# A nanobody against a DUF2185 domain

Let's begin with the surface this nanobody covers. It belongs to a DUF2185 domain-containing protein from Persicirhabdus sediminis, and it combines strands bearing hydrophobic and polar side chains, a little helix, and loops rich in aspartate and glutamate.

Here is the target: MMINNPNYLFPQAENTACYTSKHIIEDGKPILHVVHDEDGEWQFMGDQECDVEDARIVTMGQIVQLDPSVNGLYEMPSGIGAFRESVGGEWKPYKLQ

And the starting nanobody: QVQLQESGGGLVQAGGSLRLSCAASERDSRTIAIGWFRQAPGREREFLAQIRWSTDSAYYAESVKDRTTISRDNAKNTVYLEMNNLNADDTGIYFCAAKRLIFRGSPGRNSYWGQGTQVTVSS

Every structure and outcome here is inferred by computation, not measured. Numbering runs sequentially along each chain, with no antibody scheme, and residues are the binder's unless I assign them to the target. Each variant builds on the best design so far, the incumbent, and its mutations are kept only if it takes over.

## The binding loops and the acidic surface

We start with R30->E/P107->I/G108->A, which underperforms the starting design in silico by a wide margin. In CDR1, R30 grazes a stretch containing target E49 and D51, while in CDR3, P107 rests on target F83 and Y94. The variant cannot be placed reliably. Glutamate may be repelled by those acids, but the CDR3 mutations could matter too.

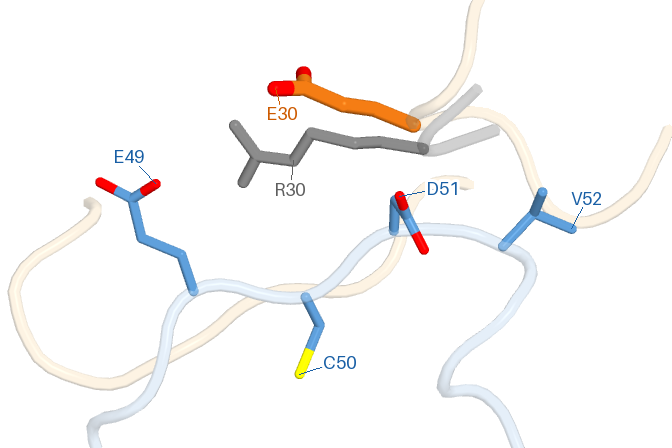
R30->E beside target E49, C50, D51 and V52, with the old side chain gray, the new one orange and the target blue. Each close-up shows one of several predicted models, with close polar atoms joined by dashes; the text counts only contacts that most of the models share.

Next is R52->Q in CDR2, and the predicted effect is negative. Arginine hydrogen-bonds to target Y19 and forms a salt bridge with target E41. Glutamine yields no dependable pose, plausibly because a shorter, neutral side chain cannot replace that charge pair.

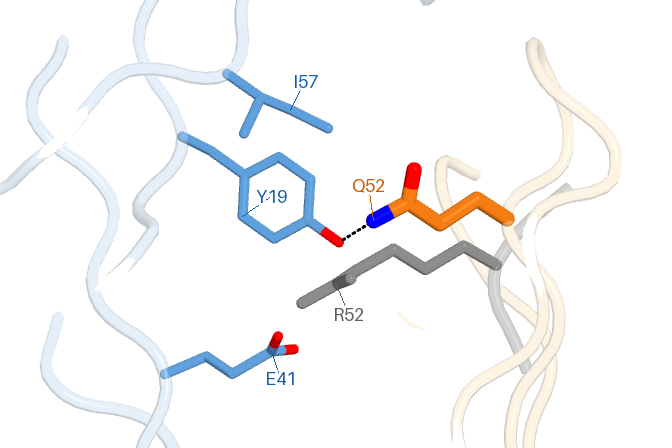
R52->Q with target Y19, E41 and I57.

F103->P/G108->E/N110->S, all in CDR3, outperforms the incumbent in silico and replaces it. Where N110 hydrogen-bonds to target D37, serine's hydroxyl reaches both target D37 and E38. Proline gives up F103's contacts with target H33 and D47 through E49, and E108 only brushes the target. The whole pose shifts: framework F37 and R45 leave target E38, while I32 and S54 settle against target V52. We cannot single out one cause.

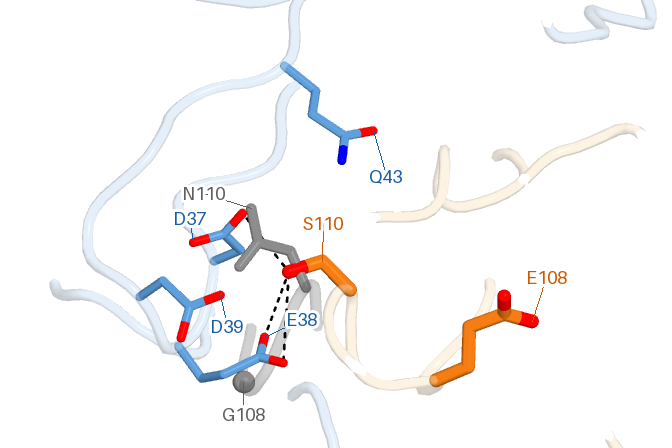
N110->S and G108->E with target D37, E38, D39 and Q43, the old binder laid onto the new pose.

## CDR2 and the target's strands

With A58->T, the predicted effect is neutral. Neither side chain makes lasting contact with the target from this CDR2 position, so alanine stays.

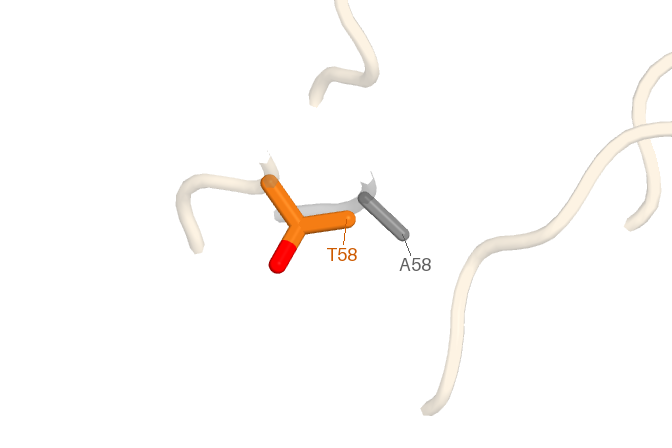
A58->T, with no target residue near enough to draw.

S54->V performs about level with the incumbent in silico. Serine lies against target V52, whereas valine lies along target A55, R56 and I57. Meanwhile, K99 comes away from target Y19. The new packing brings no clear net benefit.

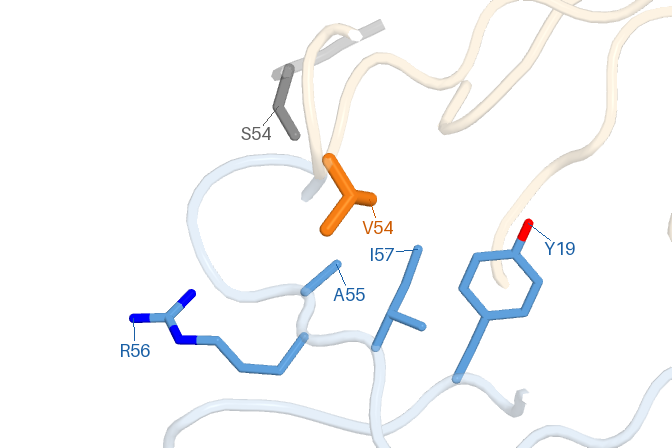
S54->V with target Y19, A55, R56 and I57, the old binder laid onto the new pose.

R52->K/P107->Q underperforms in silico. Lysine trades arginine's packing against target I57 for a hydrogen bond to the backbone of target A55. Glutamine keeps the backbone bond to target Q97 and adds packing there. These contacts do not explain the decline.

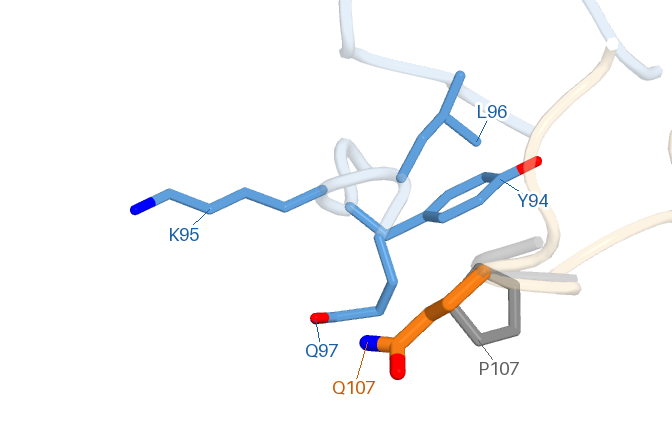
P107->Q beside target Y94, K95, L96 and Q97.

For T31->V/S54->V/I102->L/P107->G, the predicted effect is positive, and all four are carried forward. V54 again covers target A55 through I57, and position 31 stays peripheral. Leucine, like isoleucine, sits against hydrophobic target V35 and L96, and glycine preserves the backbone bond to target Q97. Since V54 alone is neutral, the gain probably involves the others, perhaps through an easier fit of CDR3.

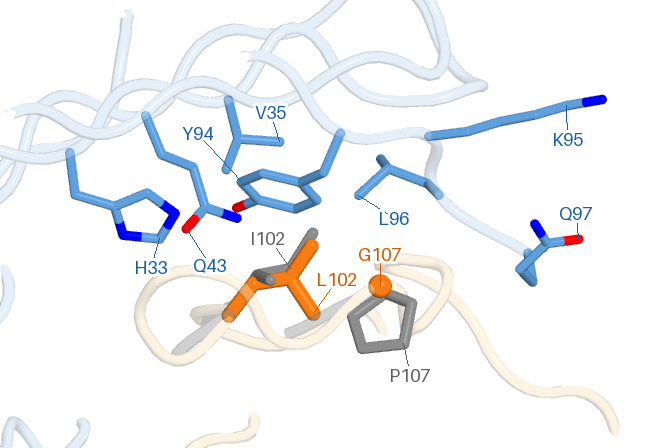
I102->L and P107->G with target H33, V35, Q43 and Y94 through Q97.

## CDR3, CDR1 and the acidic loops

Now take S110->N, whose predicted effect is strongly negative. Serine hydrogen-bonds to target D37 and E38, but asparagine merely leans on target D37. Elsewhere in CDR3, L102 loses target L96 and G105 loses target Y94. This single mutation suggests that, in the present pose, a small hydroxyl group helps seat the whole loop.

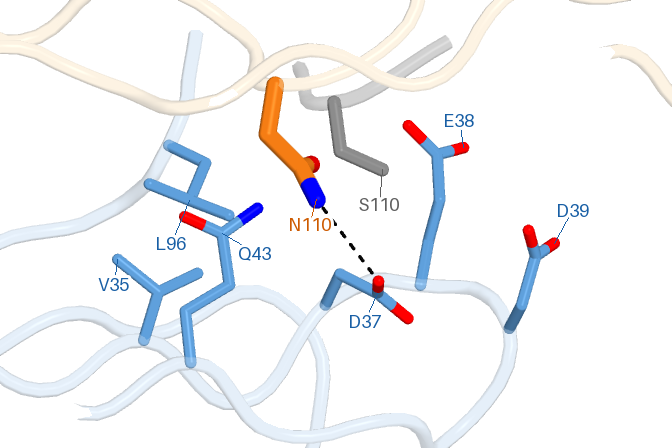
S110->N with target D37, E38, D39 and Q43.

S29->P in CDR1 makes no appreciable difference in silico and is not kept. Both residues hydrogen-bond to target V52 from backbone to backbone, which may explain the tolerance.

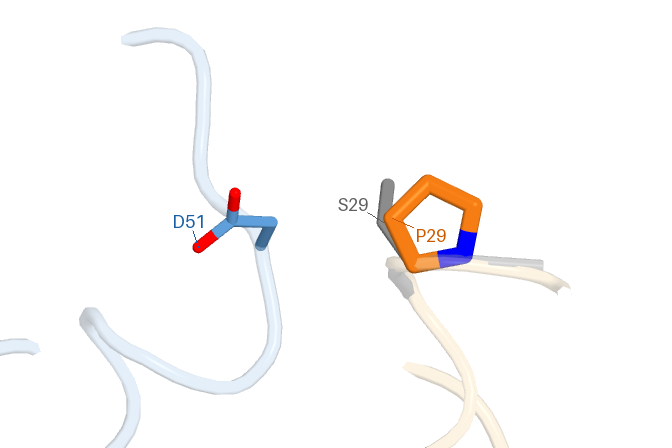
S29->P beside target D51.

The pair L102->S/R104->L underperforms in silico. Serine retains the backbone bond to target Q43 but loses the packing against target V35 and L96. At 104, leucine still touches target H33, but gives up arginine's contact with target F83, its bond to the backbone of target R84 and its salt bridge with target E85. Either substitution could be costly.

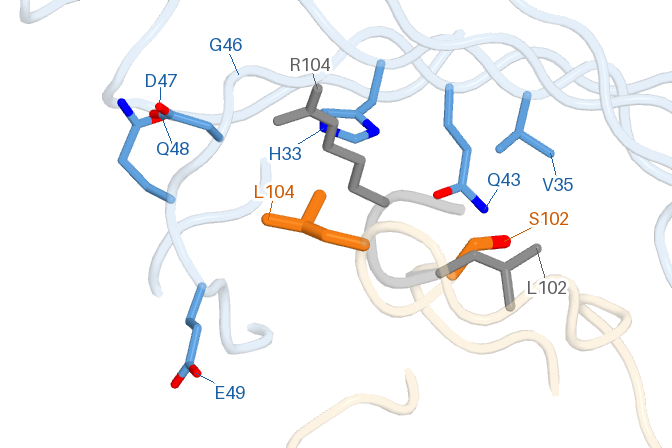
R104->L and L102->S with target H33, V35, Q43, D47 and Q48.

With G107->L/S110->F, we see a large negative predicted effect. The incumbent bonds through these positions to target Q97, D37 and E38, while the variant finds no convincing pose. A bulky ring with no hydroxyl probably suits the acidic loop poorly, although leucine may contribute.

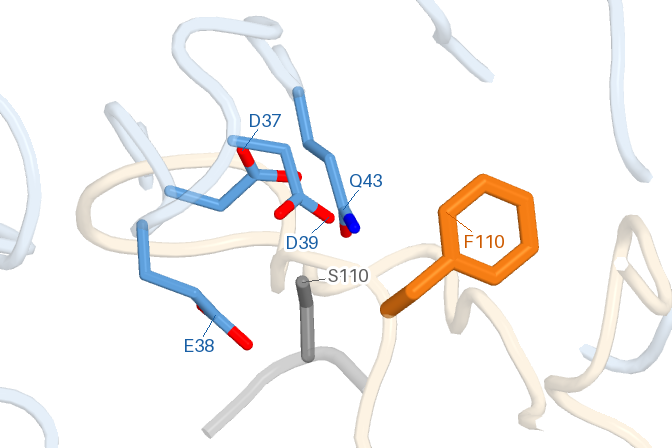
S110->F with target D37, E38, D39 and Q43, the variant laid onto the earlier pose.

On its own, L102->T underperforms in silico. Threonine holds on to target V35 and Q43 but no longer reaches target L96, and neighbouring L101 slips off target M45. I infer that this patch prefers a longer, more hydrophobic side chain than threonine.

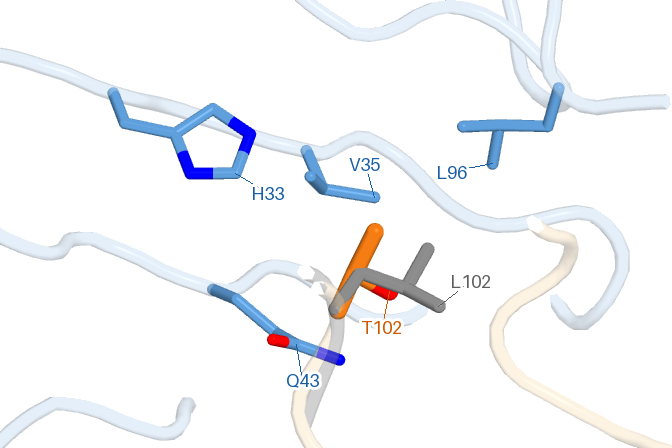
L102->T with target H33, V35, Q43 and L96.

The predicted effect of K99->A/L102->V/G105->S/S110->D is strongly negative. With no trustworthy pose, we can reason only from the old contacts. Alanine removes K99's salt bridges to target D37, D39 and E41, and aspartate brings negative charge to that same cluster. Charge mismatch is a likely cause, though the four mutations cannot be separated.

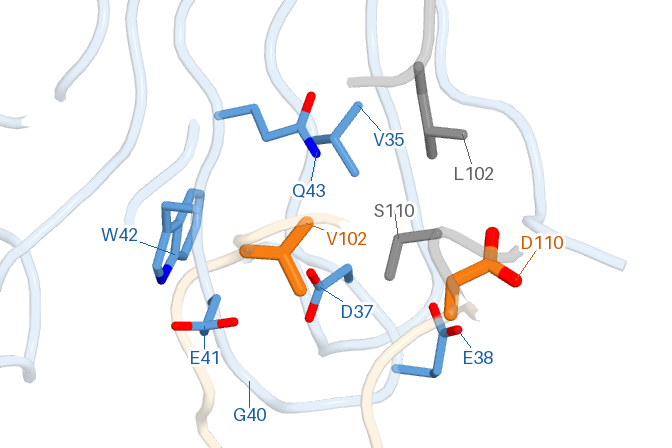
L102->V and S110->D with target V35, D37, E38, E41 and Q43, the variant laid onto the earlier pose.

Back in CDR1, R30->K outperforms in silico and becomes the incumbent. Arginine only skims target C50. Lysine nestles against that residue, hydrogen-bonds to its backbone and forms salt bridges with target E49 and D51. S29 also regains its bond to target D51. The charge is unchanged, so the advantage presumably lies in how lysine positions it.

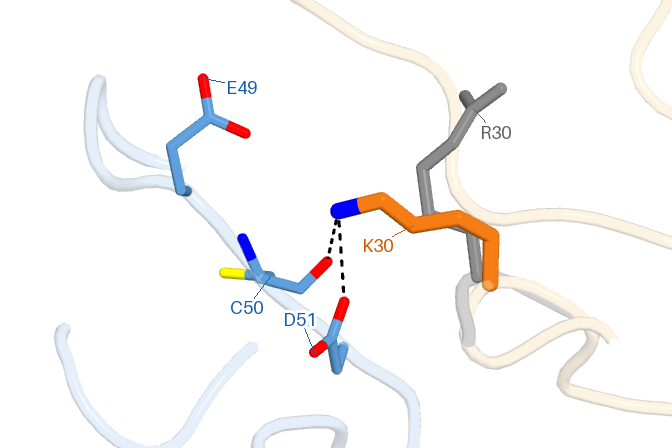
R30->K with target E49, C50 and D51.

## The hydrophobic patches and the target's tail

L102->F/G107->D underperforms heavily in silico. Phenylalanine contacts target H33, V35 and M45 but misses target L96, and aspartate loses the backbone bond to target Q97. R104 also leaves target F83. The larger ring, the new charge or both may be displacing CDR3.

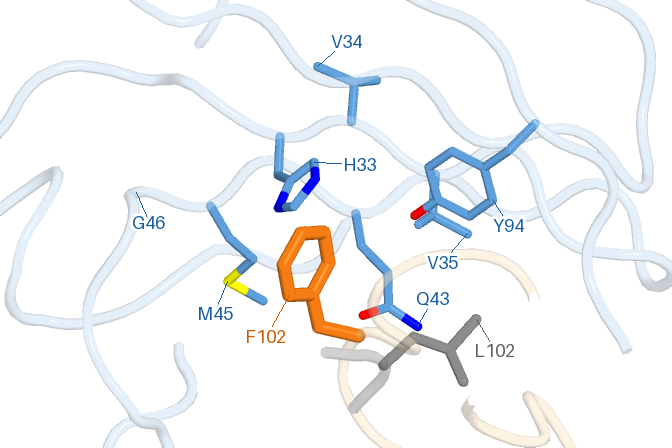
L102->F with target H33, V35, Q43 and M45.

For I34->V/W53->Y, the predicted effect is positive, and both mutations stay. Position 34 in CDR1 has no steady target contact either way, and in CDR2, tyrosine touches target V52 less than tryptophan does. V54 gains target Y19, while S111 loses a bond to target D39. Smaller side chains may let the loops settle, but the contacts offer no clear explanation.

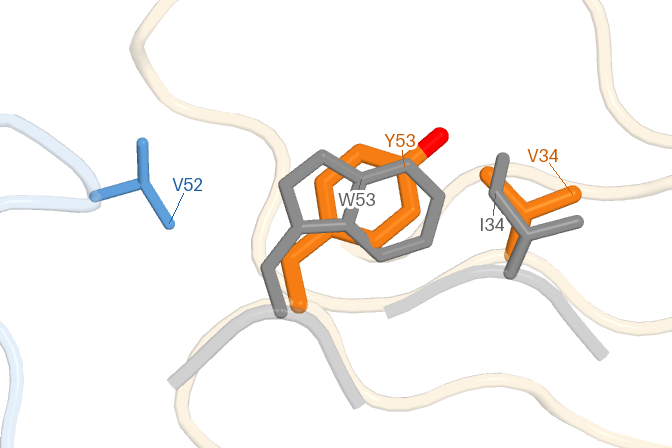
W53->Y and I34->V with target V52.

R52->W/P103->L/G107->H underperforms by a wide margin in silico. Tryptophan exchanges the salt bridge with target E41 for packing across target Y19 and A55 through I57. Histidine adds contact with target Y94, and position 103 remains marginal. In CDR1, R27 loses target E53 and S29 loses target D51. Added bulk seems not to repay the lost polar contacts.

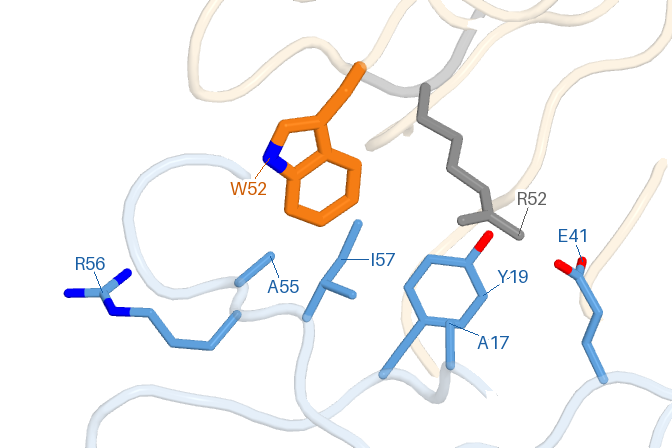
R52->W with target Y19, E41, A55, R56 and I57.

With K30->R/G107->T/S111->T, the predicted effect is negative. Arginine forfeits the salt bridges to target E49 and D51. The threonines keep the backbone bonds to target Q97 and E38, and T111 adds a hydrogen bond to target D39. Given the isolated comparison at position 30, losing lysine is the likeliest cause.

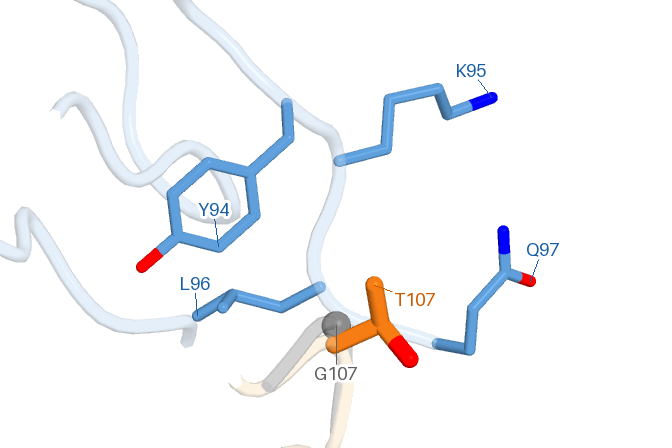
G107->T beside target Y94, K95, L96 and Q97.

## The whole interface

The best design overall is the incumbent established by I34->V/W53->Y. In full it carries R30->K/T31->V/I34->V/W53->Y/S54->V/I102->L/F103->P/P107->G/G108->E/N110->S. It far outperforms the start in silico, and its interface is predicted with confidence.

Here is its sequence: QVQLQESGGGLVQAGGSLRLSCAASERDSKVIAVGWFRQAPGREREFLAQIRYVTDSAYYAESVKDRTTISRDNAKNTVYLEMNNLNADDTGIYFCAAKRLLPRGSGERSSYWGQGTQVTVSS

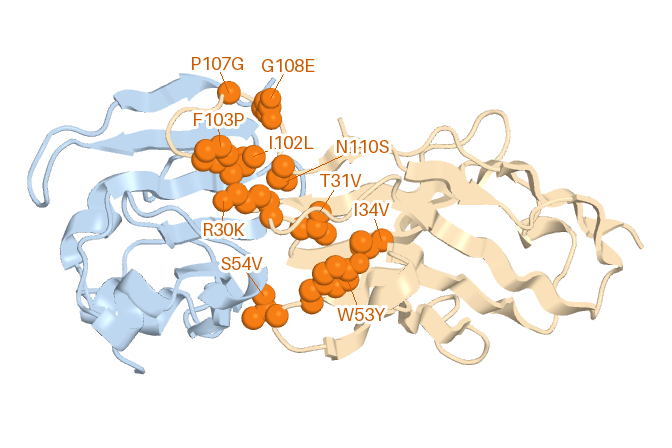
The final complex, with the target pale blue, the binder pale orange and side chains that differ from the start as orange spheres.

So what does this target want? The predictions favor well-placed positive charges: K30 at target E49 and D51, R52 at target E41, K99 among target D37, D39 and E41, and R104 at target E85. Single mutations support the first two, while the others rest on contacts and combined mutations.

They also favor serine at 110, bonding to target D37 and E38, and an aliphatic side chain such as leucine or isoleucine at 102, spanning target V35 and L96. I32, V54 and L101 supply further hydrophobic packing. Position 107 holds target Q97 through its backbone, and glycine is enough for that.

The predictions argue against removing those positive charges, putting a small polar residue at 102 or enlarging 110. Less certainly, because such mutations come only in combinations, they discourage acids facing the target's acidic loops and bulky aromatics at 52 or 102.